Engineer: The target is a CopG family ribbon-helix-helix protein from the TACK group, possibly just one domain: MANGKVKVTLNIDEDVIKKSEKILKEKNIPRSRIVESFLHYVGDPHLYCFSCGEKFYVSKAKVCPKCSFVKCTKCKNCSCKLTEQTSGAVFYMRKVYEDLIGGRVK

The starting nanobody, numbered sequentially, is: QVQLQESGGGLVQPGGSLRLSCAASGSDFRLYIMGWYRQAPGKQRELVAAIAGNGRAFYADSVKGRFTISRDNAKNTVYLQMNSLKPEDTAVYYCTADSMKRLPNYWGQGTQVTVSS

Here is the predicted structure of the unmutated complex.
């Protein structure tokens, strides 16, 4: 298994499969591709900076000691200078990310 | 590592109030977004409220205007003031500490809140 594909069996709720297969067929995306892509993301998650648009990896970012948000690895901006509305948007986007990679989406 | 301990849960009549507290151990409390989640029987955990290190708060729509989250960075403590409680607020309430850098949140053991007449 050093450098090839492996077959895995997944035990998934039938309603989840039914709903997702409908969407995947409409978009012409194989199920195995979407699963592999998500597992790849889980292995090294990234975010996009609201200020400068930089794609940055969470593993390489530092947390702001004032506002508790991650700082962009390029421009170093966090949420301190954001409006309350924009800061809320960043917070809820992160909640979606956390629920996805923590397996809490149902 | 962060350890979290909740207190203040209990039984209360509809319309009543409770104040939950959560003491955090460990360093760098201000680096964490502190929060409260709840889980009613047979339901998924849901976010109730969260508060960033600078005091900026975020609330679920179902609790806006009734619940207030606050934090005391000097005491490493987060609070949830729950007013105008309803039976649908009955749940186990969990304190969380979330560093945006790490994927899993740190979670307390939970405290039961029961709202019934």

Analyst: All structures and binding effects here are predictions rather than measurements, and may be mistaken.

Engineer: What about leucine in place of Ser99, a CDR3 residue that grazes target Val63?

Analyst: The mutant is level with the start by the score. Leucine packs against Val63, but binder Leu103 leaves target Pro45 and Tyr97, perhaps cancelling the gain. The start remains the template.

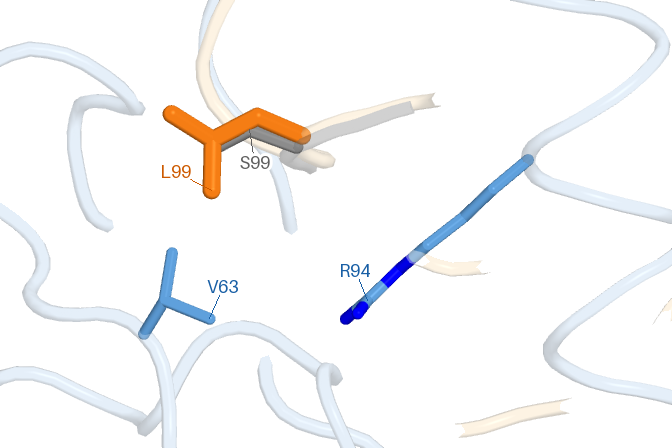
Leucine in place of Ser99 by target Val63 and Arg94, with the old side chain gray, the new orange and target residues blue. The close-ups each come from a single predicted structure, whose polar contacts are dashed; the discussion ignores those that don't recur across predictions.

Engineer: Next, tryptophan in place of Ile33 in CDR1 and glutamate in place of Gly53 in CDR2. Ile33 contacts target Ser68, Phe69 and Phe91; Gly53's backbone hydrogen-bonds to Ser68.

Analyst: The pair comes out behind in the prediction. Tryptophan keeps those contacts and bonds to target Cys67's backbone, while glutamate rests on target Lys66 without the Ser68 bond. Crowding is plausible, from either change.

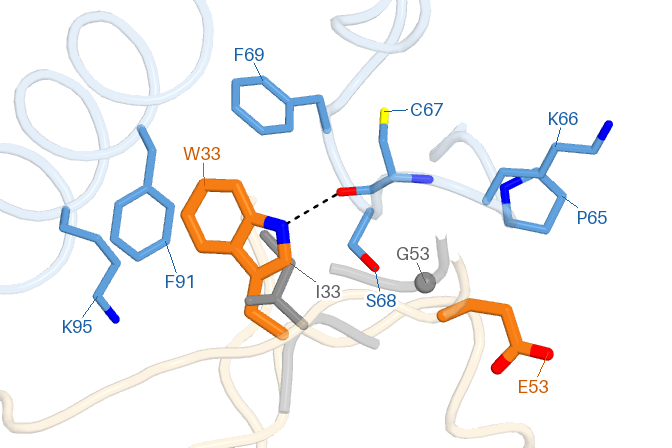
Tryptophan 33 and glutamate 53 near target Lys66, Cys67, Ser68 and Phe91.

Engineer: And arginine in place of Gly53, glycine in place of Arg56 and serine in place of Met100? Arg56 bonds to the backbone of target Leu82 and Thr83; Met100 contacts target Phe69, Val70 and Arg94.

Analyst: The calculation strongly disfavors this, with no reliable placement of the nanobody. Added bulk at 53 or the loss of long contacting side chains could be responsible.

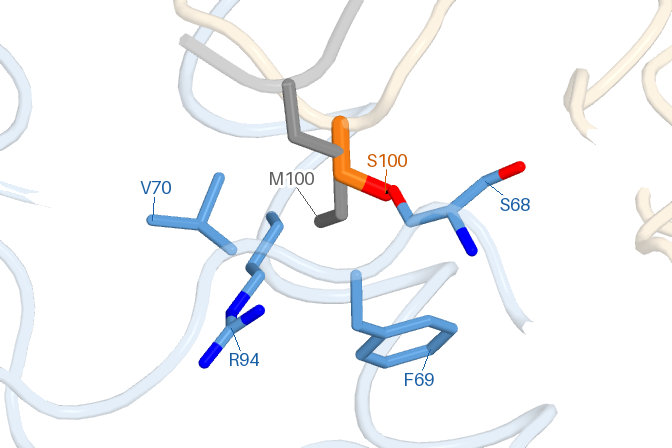
Serine in place of Met100 near target Phe69, Val70 and Arg94.

Engineer: Suppose the only change is lysine in place of Gly53, beside target Ser68.

Analyst: It is inferior by the score, and its pose is uncertain. I infer that a long, charged side chain fits poorly against the target loop from Pro65 to Ser68.

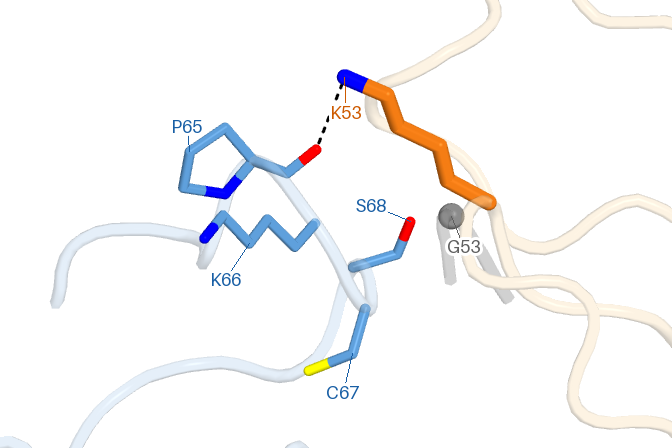
Lysine in place of Gly53 beside target Pro65 through Ser68.

Engineer: Take histidine in place of Arg56, arginine in place of Lys101 and glutamate in place of Arg102. Arg56 also lies against target Glu84 and Ser87, Lys101 bonds to the backbone of target Ser59 and Ala61, and Arg102 has no lasting contact.

Analyst: This comes out ahead in the prediction and becomes the template. His56 hydrogen-bonds to Ser87, Arg101 keeps the Ala61 bond and reaches target Val58, and Glu102 stays free. The backbones of binder Gly53 and Ala57 gain bonds to target Cys67 and Glu84. CDR2 may sit more snugly, though no single change can take the credit.

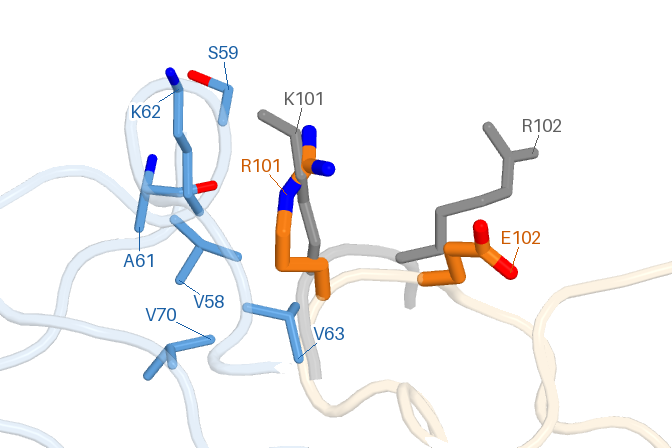
Arginine 101 and glutamate 102 with target Val58, Ser59, Ala61 and Val63.

Engineer: How about valine in place of Ile33, threonine in place of Gly53 and aspartate in place of Asn54? All three touch the target loop, Asn54 pairing its backbone with Lys66 and resting on Cys67.

Analyst: The mutant falls far behind in the prediction, without a trustworthy pose. Reduced packing, a branched side chain or a new charge could each disturb the fit.

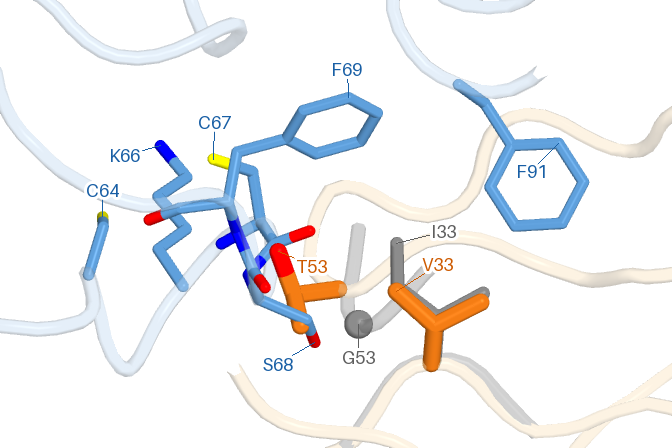
Valine 33 and threonine 53, laid onto the template's pose, near target Cys67, Ser68 and Phe91.

Engineer: Now serine in place of Ala50, which touches target Phe91, and aspartate in place of Leu103, which touches target Ile101.

Analyst: By the score it is greatly inferior, and no dependable complex emerges. Both changes put polar groups against hydrophobic partners, probably shedding water without compensation.

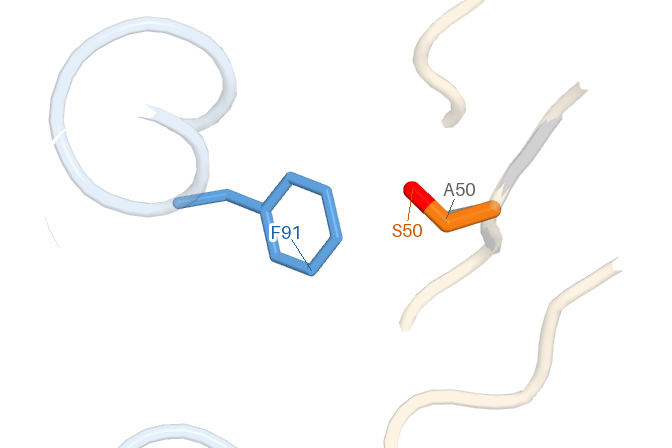
Serine in place of Ala50, laid onto the template's pose, beside target Phe91.

Engineer: Within CDR2, consider valine in place of Ala52, tyrosine in place of Gly53 and leucine in place of Gly55. Ala52 contacts target Phe69, Gly53 bonds to target Cys67 and Ser68, and Gly55 skims target Glu84.

Analyst: The calculation heavily disfavors them and cannot settle on a pose. Each adds bulk to a compact turn, which may lack room.

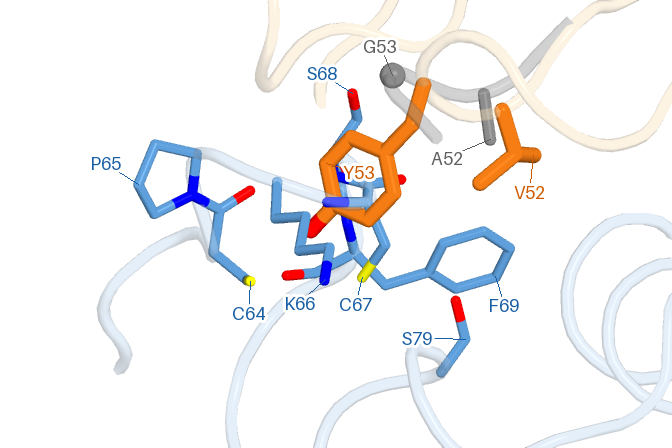
Tyrosine 53 and valine 52, laid onto the template's pose, near target Cys64 through Phe69.

Engineer: What of leucine in place of Ala50, valine in place of Asn54 and tyrosine in place of Met100? Their present target partners include Phe91, Cys67 and Arg94, respectively.

Analyst: That comes out far behind in the prediction, with the placement unresolved. Leucine or tyrosine might be too large, or valine might strain the turn.

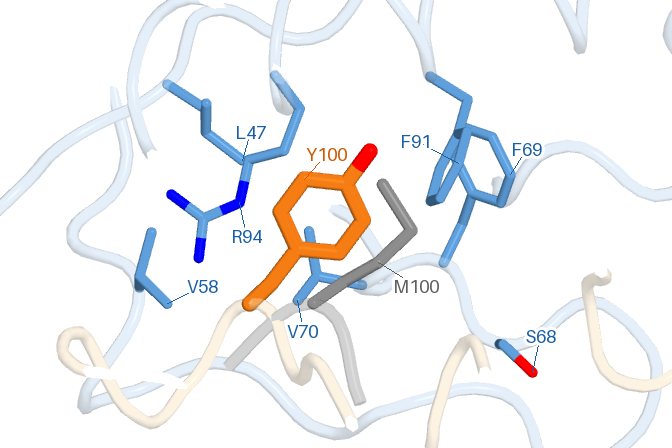
Tyrosine in place of Met100 among target Phe69, Val70, Phe91 and Arg94.

Engineer: Then proline in place of Leu31, which lies on target Val63 and Pro65, with alanine in place of Gly53, the backbone partner of target Cys67 and Ser68?

Analyst: The pair is disfavored by the calculation. Proline bonds to Ser68 but gives up Val63, alanine loses the Cys67 bond, and binder Arg30 lets go of Pro65 and Ser68. Either change could be loosening the hold on this loop.

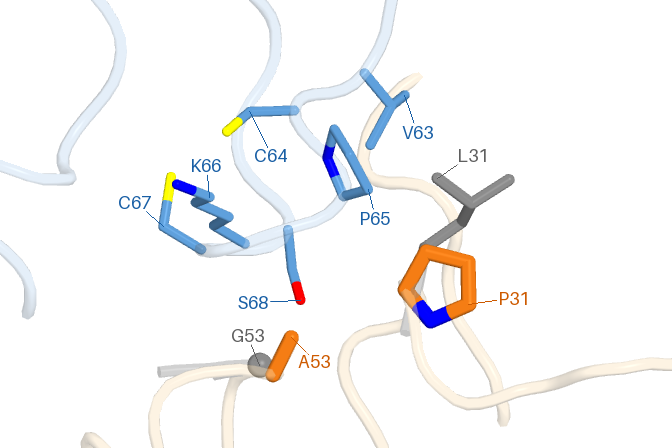
Proline 31 and alanine 53 along target Val63 through Ser68.

Engineer: In CDR3, Asp98 sits close to the target's Glu98. How does leucine in place of Asp98 fare?

Analyst: It is superior by the score and gives the new template. Leucine packs against Glu98, binder Asn105 gains a backbone bond to it, and binder Leu103 regains target Tyr97. Relief of repulsion between negative charges is the likely reason.

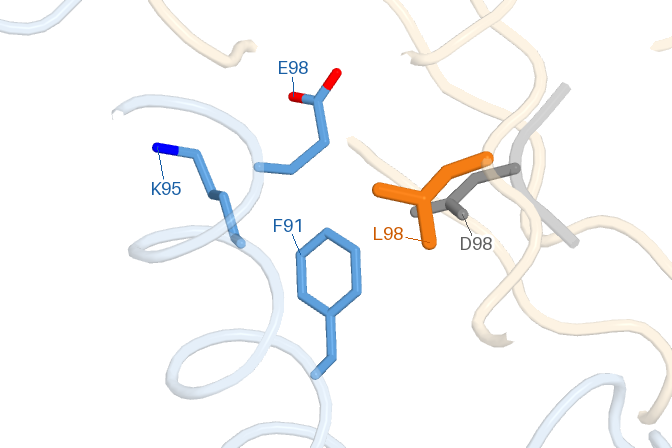
Leucine in place of Asp98 near target Phe91, Lys95 and Glu98.

Engineer: Next come lysine in place of Arg30, valine in place of Asn54 and arginine in place of His56. Arg30 holds target Pro65 and Ser68, Asn54 target Lys66 and Cys67, and His56 target Thr83, Glu84 and Ser87.

Analyst: The prediction puts this far behind. Lysine preserves Arg30's contacts, valine leaves Cys67, and arginine still bonds to Ser87. The backbone bonds from binder Gly53 to Cys67 and Ala57 to Glu84 vanish, suggesting a poorer CDR2 fit.

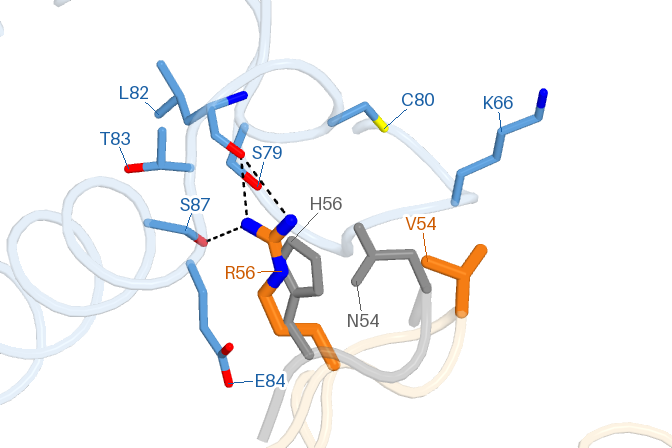
Arginine 56 and valine 54 near target Lys66, Leu82, Glu84 and Ser87.

Engineer: And leucine in place of Phe58 with methionine in place of Leu103? Phe58 spans target Phe69, Ser87, Gly88, Phe91 and Tyr92; Leu103 meets target Arg94, Tyr97, Glu98 and Ile101.

Analyst: The calculation rates it about even, so the template stays. Leucine loses Phe69 and Ser87 but keeps the rest, and methionine matches Leu103's contacts. Hydrophobic character may matter more here than exact shape.

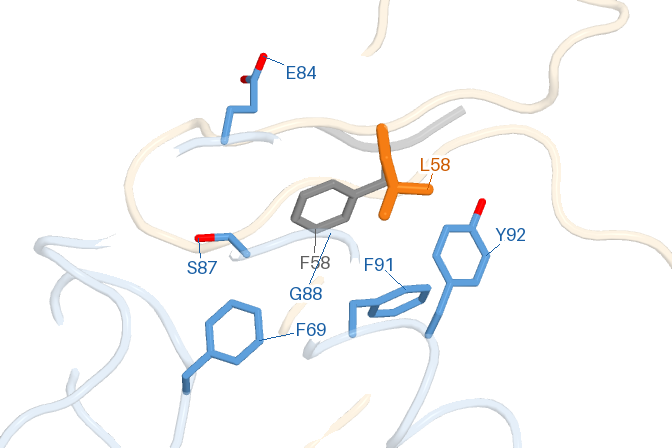
Leucine in place of Phe58 by target Gly88, Phe91 and Tyr92.

Engineer: What happens with just tryptophan in place of Asn54, next to target Lys66 and Cys67?

Analyst: It is much inferior by the score. Tryptophan touches both and keeps the backbone bond, but binder Ala52 loses target Phe69, and binder His56 loses target Thr83 and its Ser87 bond. The large ring seems to displace its neighbors.

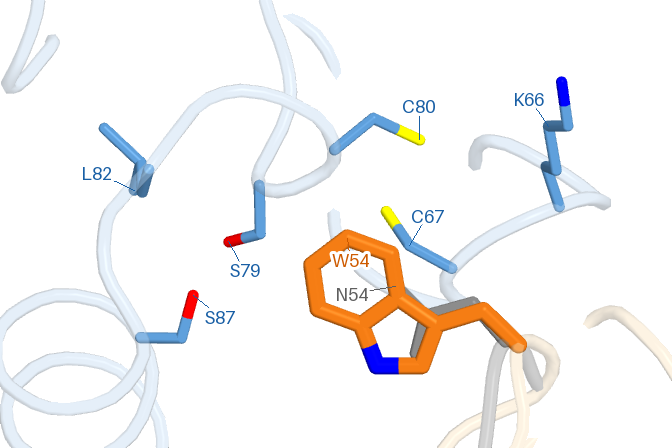
Tryptophan in place of Asn54 near target Lys66, Cys67 and Ser87.

Engineer: Consider serine in place of Gly53 and histidine in place of Pro104. Gly53 bonds through its backbone to target Cys67 and Ser68, while Pro104 only brushes target Glu98.

Analyst: The calculation favors this mutant, which becomes the template. Serine hydrogen-bonds to the target backbone from Pro65 through Ser68, and to Ser68's side chain. Histidine hardly touches Glu98, though binder Asn105 gains a bond there. A small, unbranched hydroxyl side chain probably suits this loop, but histidine may contribute too.

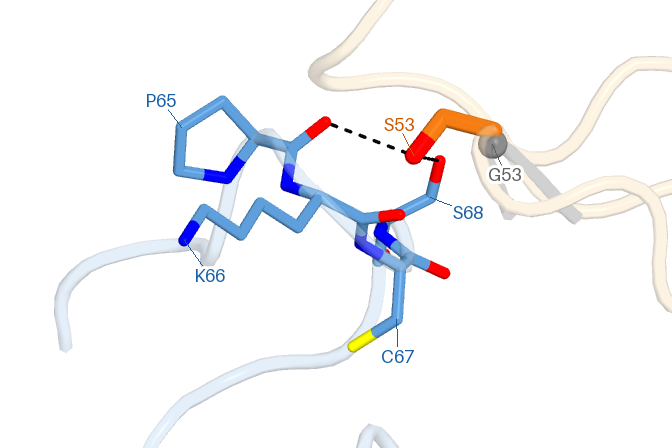
Serine in place of Gly53 against target Pro65, Lys66, Cys67 and Ser68.

Engineer: Now valine in place of Arg30, tyrosine in place of Gly55 and aspartate in place of Asn105. Arg30 contacts target Pro65 and Ser68, Gly55 grazes target Glu84, and Asn105 bonds to target Glu98.

Analyst: They come out far behind in the prediction. Valine keeps only Pro65, binder Tyr32 also loses its Ser68 bond, and tyrosine adds little. Aspartate forms a salt bridge with target Arg104 but puts negative charge beside Glu98. Repulsion and a looser CDR1 may both count.

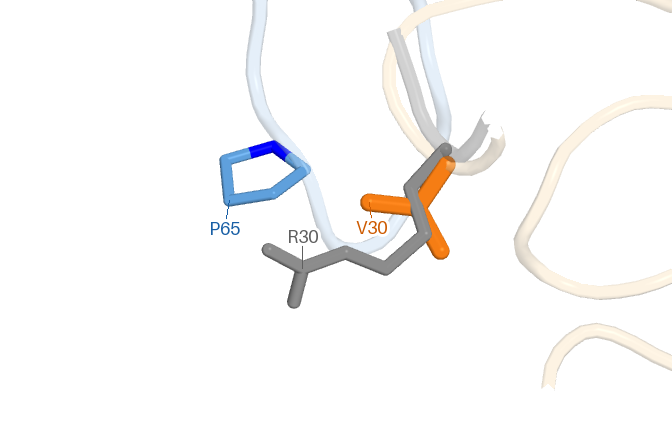
Valine in place of Arg30 beside target Pro65.

Engineer: What about leucine in place of Phe58, on the target helix around Phe91, plus leucine in place of Arg101, which bonds to the backbone of target Ser59 and Ala61?

Analyst: This is strongly disfavored by the calculation. Leu101 packs widely, including against target Val58, Val63 and Val70, but its side chain cannot hydrogen-bond. Since Leu58 was tolerated in another pairing, losing arginine's bonds is the likelier cause.

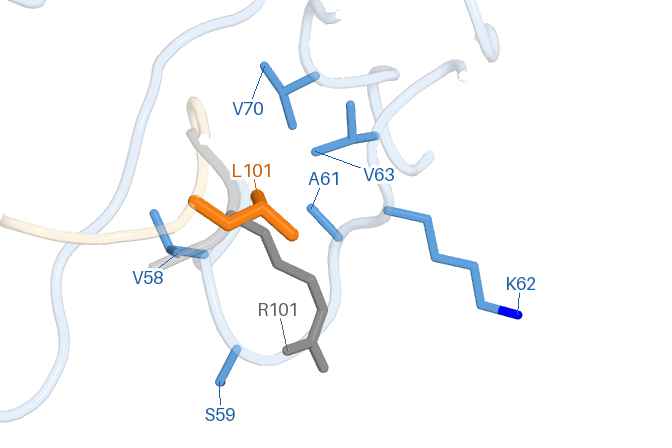
Leucine in place of Arg101 among target Val58, Ser59, Ala61 and Val63.

Engineer: And asparagine in place of Ile33, which rests on target Ser68, Phe69 and Phe91?

Analyst: The mutant is far inferior by the score. Asparagine bonds to Ser68 but leaves Phe69, and binder Arg30 and Tyr32 lose their own Ser68 bonds. Hydrophobic packing here appears to steady CDR1.

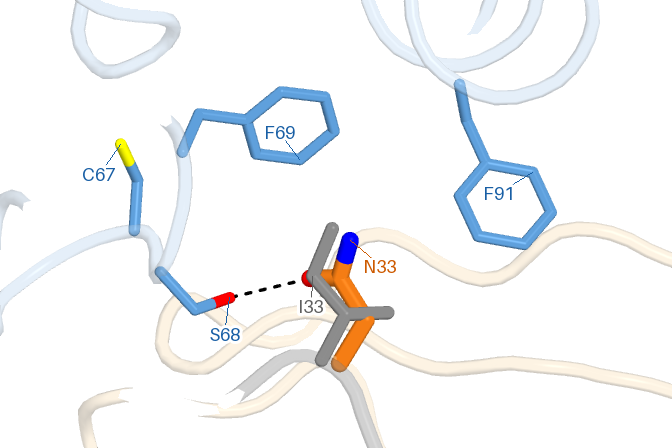
Asparagine in place of Ile33 near target Ser68, Phe69 and Phe91.

Engineer: Take isoleucine in place of Ser53, which bonds along the target loop, and asparagine in place of Leu98, which packs against target Phe91 and Glu98.

Analyst: The prediction leaves it far behind, with no credible pose, so neither change is kept. Isoleucine has no hydroxyl and asparagine offers less hydrophobic surface; either could explain it.

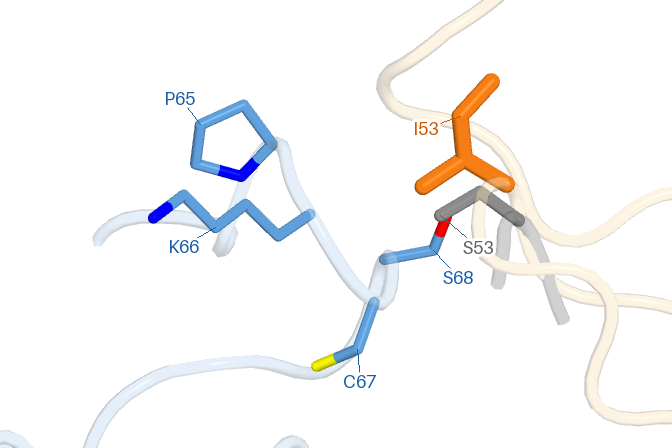
Isoleucine in place of Ser53 beside target Pro65 through Ser68.

Engineer: Which design is best overall?

Analyst: The current template, with Ser53, His56, Leu98, Arg101, Glu102 and His104. It comes out far ahead of the start in the prediction, with a confidently modelled interface: QVQLQESGGGLVQPGGSLRLSCAASGSDFRLYIMGWYRQAPGKQRELVAAIASNGHAFYADSVKGRFTISRDNAKNTVYLQMNSLKPEDTAVYYCTALSMRELHNYWGQGTQVTVSS

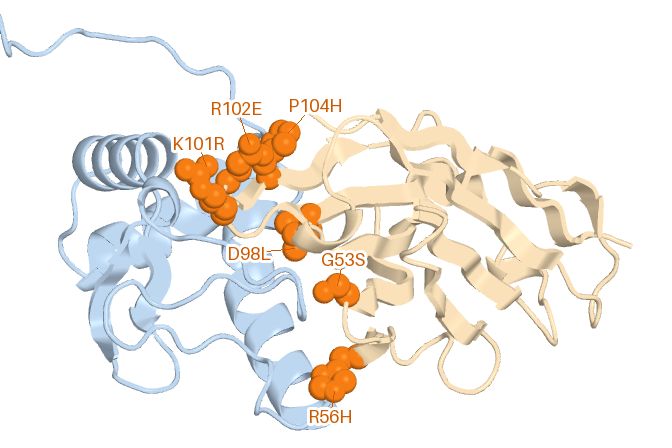
The final complex, with the target pale blue, the binder pale orange and side chains differing from the start as orange spheres.

Engineer: So what does this target want from a binder?

Analyst: The predictions favor a close fit to the target loop from Pro65 to Ser68, using the backbone of binder residues 30 and 32, serine at 53 and asparagine at 54. Around target Phe91 they favor hydrophobic side chains: Ile33, Leu47, Ala50, Leu98 and phenylalanine or possibly leucine at 58. Binder position 103 takes leucine or methionine against target Ile101. Among polar contacts, they favor binder His56 by target Ser87, a long hydrogen-bond donor such as arginine at 101, and neutral Asn105 by target Glu98. They weigh against bulk at binder positions 53 and 54, polar residues on the hydrophobic patches and negative charge near target Glu98, though several of these preferences rest on changes made together.